# Redesigning a minibinder against a bacterial M48 peptidase domain, one variant at a time

The target is a Peptidase M48 domain-containing protein from Bacteria, and the sequence below may be only one domain of it. M48 enzymes are zinc-dependent peptidases.

Target sequence: MQFGPQKVSFRARNLILLATIMVQACATNPVTGKQDFVMMSEQQEVSLGKSYHQQVLKEYSVYQEPGLQAYVDRIGQDLAAKSHRPHLNWTFTLLDSPEVNAFATPGGYVYITRGIMAYMQDEADLAGVIGHEIGHVTARHSVR

The binder is a 69-residue minibinder, and this is the working design at the outset.

Starting binder sequence: QDFSSPYIFFPLPRPGAKDGEDLDPLVIPREYLRTASDEEIEELFAQYPGLSPAQRRRILRYRRRLQSQ

The two are predicted to dock like this:
Amino acid sequence: MQFGPQKVSFRARNLILLATIMVQACATNPVTGKQDFVMMSEQQEVSLGKSYHQQVLKEYSVYQEPGLQAYVDRIGQDLAAKSHRPHLNWTFTLLDSPEVNAFATPGGYVYITRGIMAYMQDEADLAGVIGHEIGHVTARHSVR
Amino acid sequence: QDFSSPYIFFPLPRPGAKDGEDLDPLVIPREYLRTASDEEIEELFAQYPGLSPAQRRRILRYRRRLQSQ
């Protein structure tokens, strides 16, 4: 999980920015997240994710490597199709950031930095990272 | 590394960056490494002058292993 000399700022900045918005309050269900799911519809979850996407794009630039973006998207879509929520409109966005980080927001928005990709050795590492983030969305961890 | 993976990844330092601080992923298809000519590999290294001698040796070692399969 922790890679390189920037691991402290990577964890603190990304968790604080995403966790202090409305998502953390919705993700307080200690049992199975059932209470949070009853209080928030999937449509509301997707709308929240679209709002967070705008904030992410204010903080980060998209990595301008269309071939790599297409590759990451293919791996991500294959994994999402096998997930518990394959029907979401999943997106996988490469961010032009040297930080070692990957994260997801409600509604199926997954983000991977070029920094974390640079520390990967192969496709299995990429699939593991993306799969972990998909798991947070399918368990609705980001709405807790 | 996982030799069954269709791609292999290498850290690529940006020009002028301090070691380990500003990296791009260099993602190379396994089939490219296996089938590319020596001249094409030299052109790859010329395109990415930030690759260290150690990284170049790692790429060549991996290529040699792919070619022996």

All the structures and all the outcomes below come from computation; none has been measured in an experiment.

The site on the target combines helix residues (G67, L68, Y71, R74, R114, M117, A118, Y119, E123, A124 and L126) with loop residues (Y63, D96, P98, M120, Q121 and D122). It is a mixed surface, with greasy and aromatic patches beside charges of both signs.

The starting binder meets it mainly through two strands and the loops around them. On the first strand, binder F9 sits among target Y71, M117, M120, Q121, D122 and L126, and its backbone pairs with that of Q121. Binder Y7 rests against target Y71, while P6 and S5 meet E123. On the second strand and the loop before it, binder D22 and D24 form salt bridges with target R114, L23 covers A118 and Y119, P25 touches Y63, R114 and M117, and V27 sits on L68. Binder R14 pairs with target D96.

## P25T with R58L

It seems that the P25T and R58L variant binds the target far less strongly than the working design, as predicted. P25, on the binder's second strand, lies against target Y63, R114 and M117, while R58, on its third helix, only grazes Q121. With both replaced, the model finds no placement it trusts. Threonine is more polar than proline and lacks its rigid ring, which may hurt here, but the R58 replacement can't be ruled out as a cause.

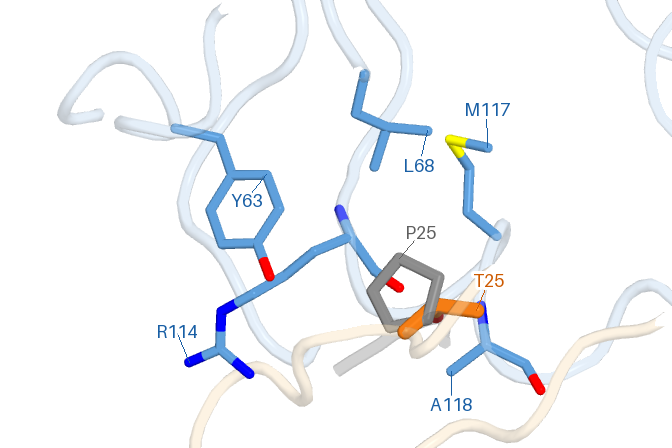
Close-up of P25T laid onto the earlier design's pose, with the old side chain in gray, the new one in orange and target residues Y63, L68, R114, M117 and A118 in blue. Only one of the repeated predictions is pictured each time, with dashes for its possible hydrogen bonds; some don't hold up in repeat predictions, and the text doesn't count them.

## P25V with R58N

The predicted binding outcome for P25V with R58N, with the working design as the point of comparison, is a large loss. The same two binder positions change, and again no dependable pose emerges. Valine is greasy, so polarity alone can't explain both results at P25. What threonine and valine share is the absence of proline's ring, though R58 changes both times too.

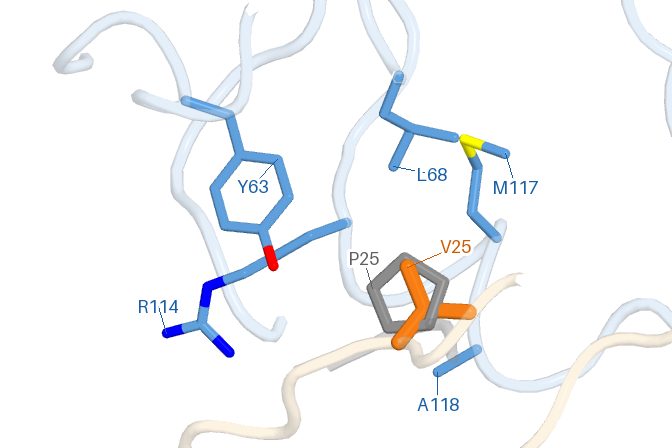
Close-up of P25V laid onto the earlier design's pose, with target residues Y63, L68, R114, M117 and A118.

## D22N with D24I

The predicted affinity conferred by D22N and D24I together trails that of the working design by a wide margin. Both binder aspartates form salt bridges with target R114, and D24 also hydrogen-bonds to Y63. Asparagine and isoleucine are both uncharged, so the arginine loses two acidic partners at once. That probably contributes to the pose becoming unreliable, but the pair doesn't show which loss matters more.

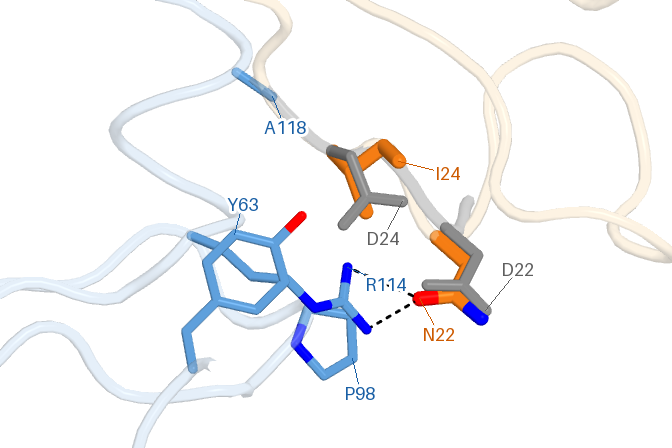
Close-up of D22N and D24I, with target residues Y63, P98, R114 and A118.

## D24W

It seems that the D24W variant binds the target much less strongly than the working design, according to the model. This time D24 changes alone, and D22 stays. The tryptophan variant has no trustworthy placement. A bulky, uncharged ring system can't replace an acid's salt bridge to target R114, and its size may be a further problem.

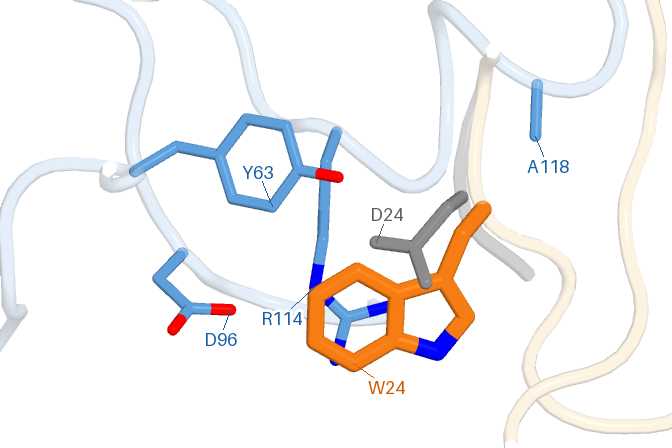
Close-up of D24W, with target residues Y63, D96, R114 and A118.

## D24A

The predicted binding outcome for D24A, with the working design as the point of comparison, is a loss, though not one of the largest. Here the pose survives, so the contacts can be read. A24 only skims target Y63, R114 and A118, where D24 had a hydrogen bond and a salt bridge. Nearby, the binder also loses G20's backbone hydrogen bond to Y119, L23's contact with A118 and P25's contact with Y63. Alanine is small and uncharged, so the likeliest reason is the missing acid.

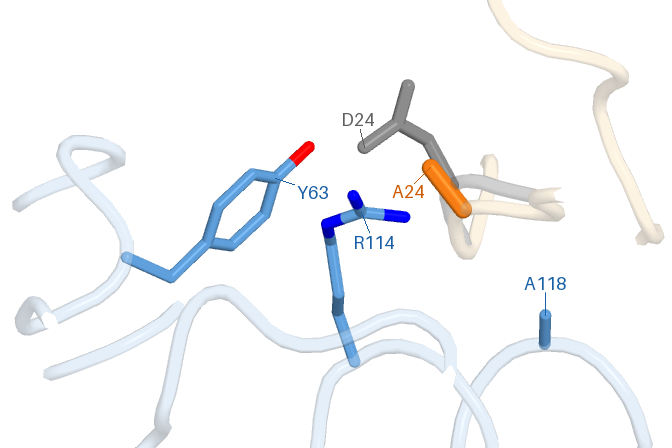
Close-up of D24A, with target residues Y63, R114 and A118.

## F9N with V27F

The affinity conferred by F9N and V27F is predicted to trail that of the working design. Binder F9 gives up its broad greasy contact, and the N9 side chain instead hydrogen-bonds to the backbone of target M117, A118 and M120. F27 reaches L68, Y71 and M117, where V27 touched only L68, and P25 gains L68. The binder also shifts. The new contacts evidently don't make up for what is lost, perhaps because polar asparagine is a poor stand-in for an aromatic ring, but the two replacements can't be separated.

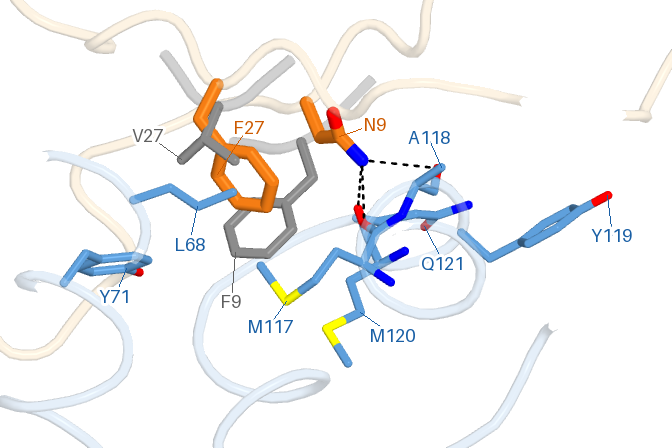
Close-up of F9N and V27F, with target residues L68, Y71, M117, A118, Y119, M120 and Q121.

## D24L

It seems that the D24L variant binds the target far less strongly than the working design, again as a prediction. Leucine is closer to aspartate in size than tryptophan is, yet the model still can't place the binder with any certainty. As with the other replacements at this position, the negative charge facing target R114 is gone, and a greasy side chain offers nothing equivalent.

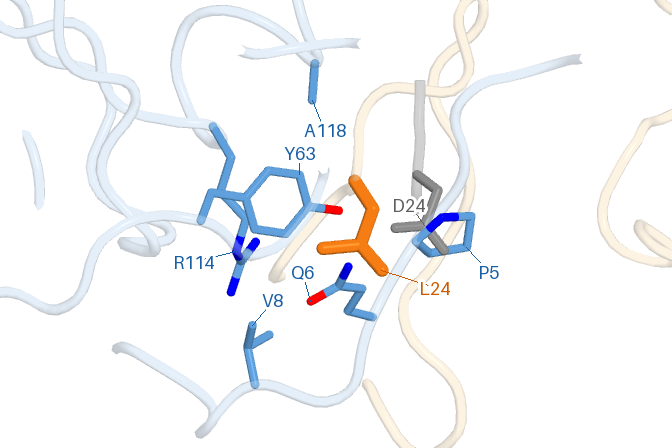
Close-up of D24L, with target residues P5, Q6, V8, Y63, R114 and A118.

## F9V with L23E

The predicted binding outcome for F9V with L23E, with the working design as the point of comparison, is a heavy loss. F9 fills a largely greasy stretch of the target, and L23 covers A118 and Y119 while its backbone bonds to R114. Valine is much smaller than phenylalanine, and glutamate puts a charge where a greasy side chain sat. Either could account for the unreliable pose, and this variant doesn't say which.

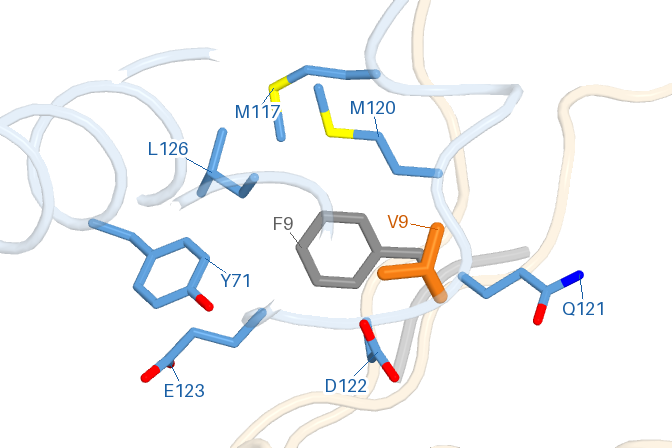
Close-up of F9V laid onto the earlier design's pose, with target residues Y71, M117, M120, Q121, D122, E123 and L126.

## I8H with R14Q

The predicted affinity conferred by I8H and R14Q falls far short of that of the working design. I8 merely brushes target Q121, whereas R14 forms a salt bridge with D96, despite sitting uncomfortably near the like-charged R114. Glutamine is neutral and can't keep that salt bridge, which may be why the pose falls apart, though I8H could share the blame.

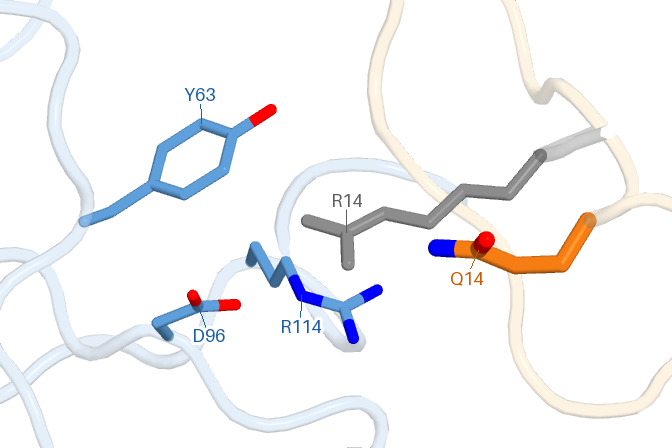
Close-up of R14Q, with target residues Y63, D96 and R114.

## S68R

It seems that the S68R variant binds the target about as strongly as the working design, in the model's estimate. S68 is near the end of the binder's third helix and has no lasting contact with the target, and neither does R68. A change of charge and size this far from the interface has little to act on.

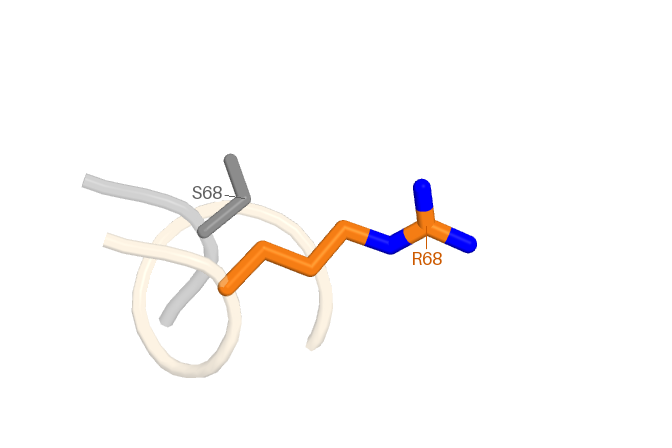
Close-up of S68R, with no target residue close enough to be drawn.

## D22E with V27M

The predicted binding outcome for D22E with V27M, with the working design as the point of comparison, is a severe loss. Glutamate keeps the negative charge that D22 offers target R114 but is longer, and methionine replaces the valine that rests on L68. No reliable pose results. Charge alone evidently doesn't rescue this pair; the added length at either position may be at fault, but the contacts don't settle it.

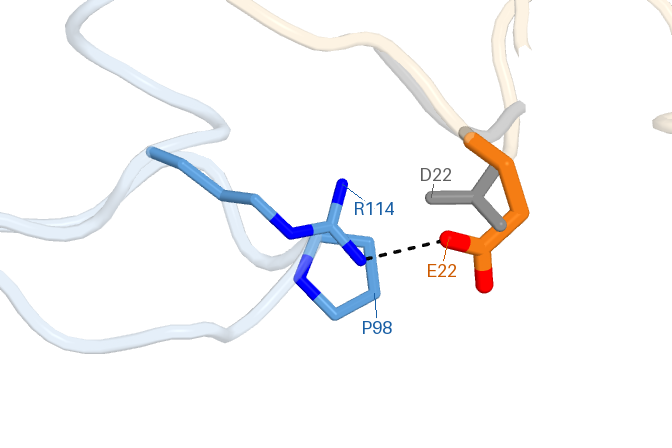
Close-up of D22E, with target residues P98 and R114.

## Y7G

The affinity conferred by Y7G is predicted to exceed that of the working design. Y7 laid its ring against target Y71, and glycine has no side chain to do so. Instead, the G7 backbone hydrogen-bonds to Y71 and pairs with the backbone of E123, while the backbone of binder F3 gains a hydrogen bond to R74. Removing a bulky side chain probably lets this stretch sit closer to the target. Y7G is carried forward, and the working design now includes it.

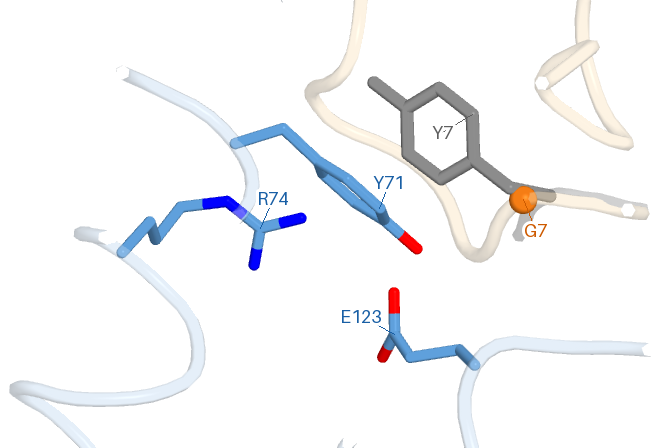
Close-up of Y7G, with target residues Y71, R74 and E123.

## F9P

It seems that the F9P variant binds the target far less strongly than the working design, by prediction. In the Y7G background, F9 touches target E123 as well as its earlier neighbors, and it still pairs with the backbone of Q121. Proline is smaller, has no aromatic ring and restricts the backbone, any of which could explain why the model loses confidence in the pose.

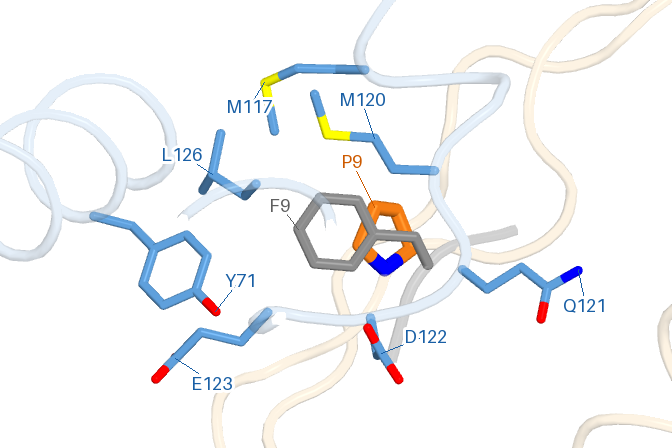
Close-up of F9P laid onto the earlier design's pose, with target residues Y71, M117, M120, Q121, D122, E123 and L126.

## F9Y

The predicted binding outcome for F9Y, with the working design as the point of comparison, is a large loss. Tyrosine keeps the ring and adds only a hydroxyl, yet the binder no longer has a dependable placement. The extra polar group may be unwelcome near target M117, M120 and L126, so aromaticity by itself doesn't seem to be enough.

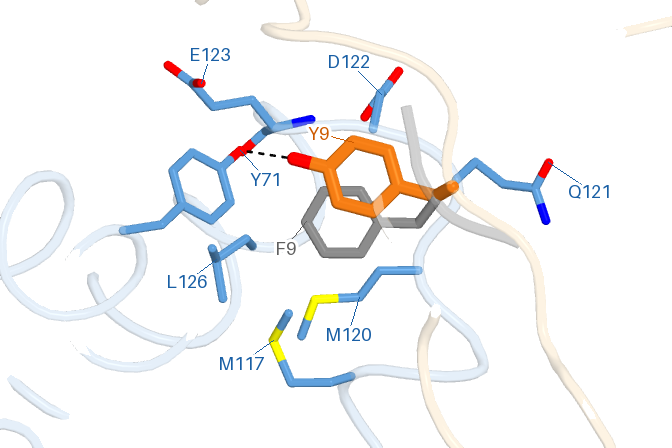
Close-up of F9Y, with target residues Y71, M117, M120, Q121, D122, E123 and L126.

## P6F with R34A

The affinity conferred by P6F and R34A is predicted to trail that of the working design. F6 still touches target E123, as P6 did, and position 34 has no steady contact before or after. But the binder shifts, and the backbone hydrogen bonds from F3 to R74 and from G7 to Y71 and E123 all disappear. Those losses fit the weaker prediction, though the contacts don't show which replacement causes the shift.

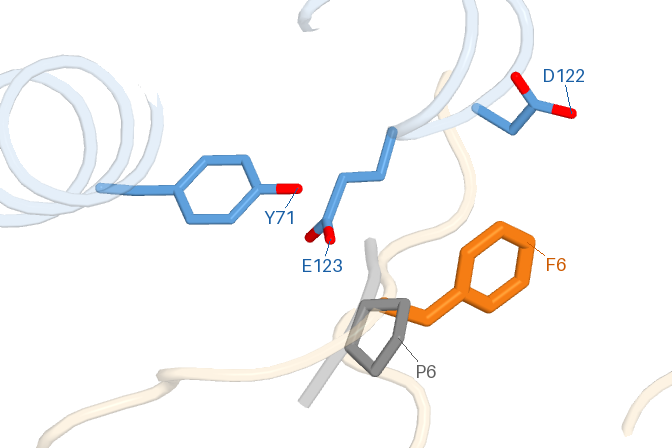
Close-up of P6F, with target residues Y71, D122 and E123.

## F9L

It seems that the F9L variant binds the target much less strongly than the working design, as modelled. Leucine is greasy but not aromatic, and again the pose can't be trusted. Since tyrosine fails in the predictions with a ring and leucine fails without one, the site probably wants both the flat ring and its wholly nonpolar character.

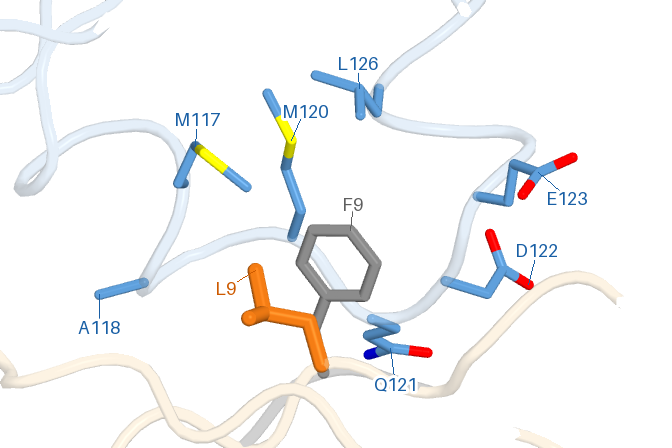
Close-up of F9L laid onto the earlier design's pose, with target residues M117, A118, M120, Q121, D122, E123 and L126.

## P6E

The predicted binding outcome for P6E, with the working design as the point of comparison, is a wash. E6 has only a glancing contact with target E123, where P6 sat firmly against it, and the binder shifts a little in place. Two negative charges near each other should be mildly unfavorable, yet the prediction hardly moves, and the contacts don't explain what compensates.

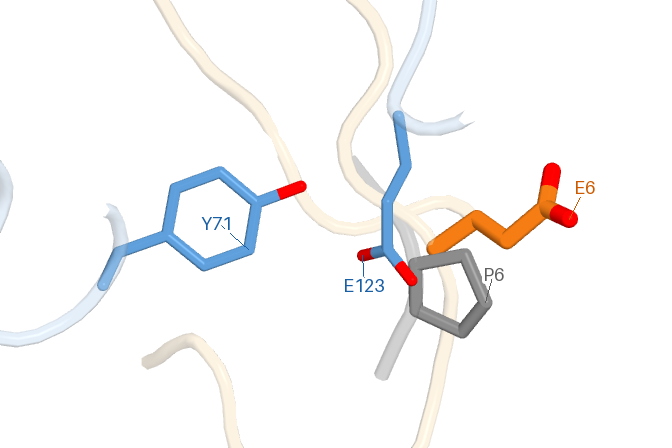
Close-up of P6E, with target residues Y71 and E123.

## P6F with L66F

The predicted affinity conferred by P6F and L66F exceeds that of the working design by a wide margin. F6 now spans target D122, E123 and A124, and the side chain of binder R58 gains hydrogen bonds to both the backbone and the side chain of Q121. The G7 backbone loses its bond to Y71 but keeps its pairing with E123. The larger aromatic surface of F6 likely helps, yet P6F did poorly alongside R34A, so the partner matters. L66F never touches the target, and its own share is unknown. Both replacements join Y7G in the working design.

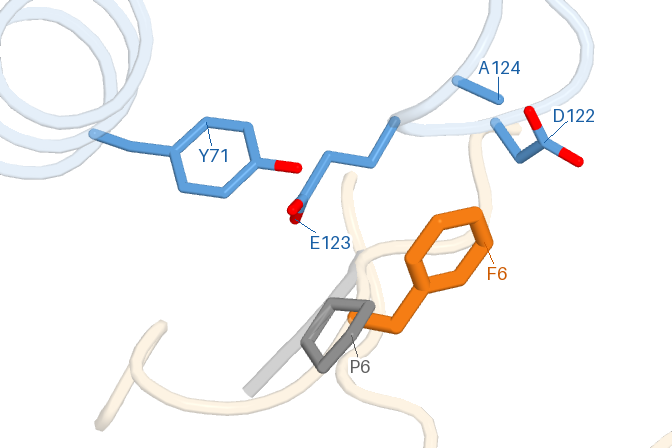
Close-up of P6F, with target residues Y71, D122, E123 and A124.

## L23I

It seems that the L23I variant binds the target far less strongly than the working design, on the model's reckoning. I23 keeps its backbone hydrogen bond to target R114 and its contact with A118 but no longer reaches Y119. G20's backbone bond to Y119 and R58's bond to the Q121 side chain go too. Isoleucine is as greasy as leucine but branches closer to the backbone, so shape is the likelier problem.

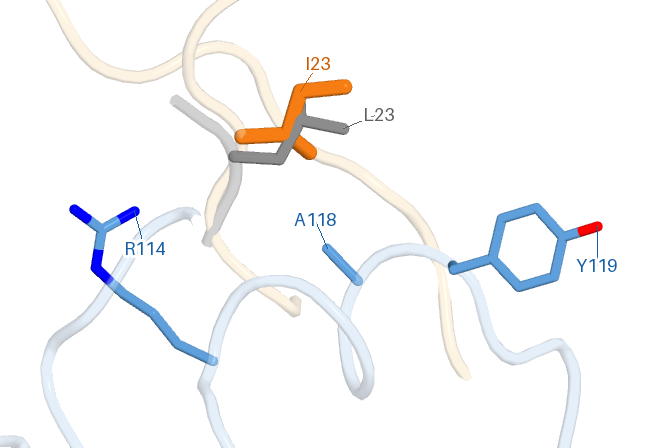
Close-up of L23I, with target residues R114, A118 and Y119.

## The best design overall

The strongest prediction belongs to the design carrying Y7G, P6F and L66F, which is expected to bind far better than the starting binder.

Final binder sequence: QDFSSFGIFFPLPRPGAKDGEDLDPLVIPREYLRTASDEEIEELFAQYPGLSPAQRRRILRYRRRFQSQ

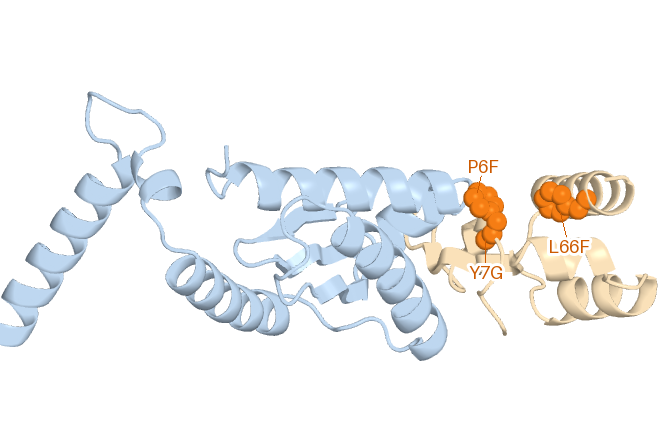
The whole final complex, with the target in pale blue, the binder in pale orange and the side chains that differ from the start as orange spheres.

## What this target wants from a binder

The predictions favor a phenylalanine at binder position 9, set among target Y71, M117, M120, Q121, D122, E123 and L126. Tyrosine, leucine and proline each fail there on their own, and asparagine and valine do no better in combinations. Keep the ring, and keep it nonpolar.

Target R114 calls for acids. At position 24, alanine, leucine and tryptophan all lose ground alone, so aspartate is the one to keep; in the final model it holds a hydrogen bond to Y63, while D22 carries the salt bridge to R114. Aspartate also looks best at 22, with less certainty, because both replacements there came with a second one. The same caution applies to R14, which pairs with target D96.

Position 23 wants leucine: even isoleucine costs a great deal. P25 is best left as proline, although both tests also changed R58, a residue that hydrogen-bonds to Q121 in the final model. V27 has been tested only in company, so its needs remain open.

Along the first strand, position 7 favors glycine, whose backbone can pair with E123. Next to it, position 6 tolerates glutamate and can gain from phenylalanine against D122, E123 and A124, but only one of the two combinations with phenylalanine pays off, so test it together with its partner. Far from the interface, S68R changes almost nothing, and effort is better spent elsewhere.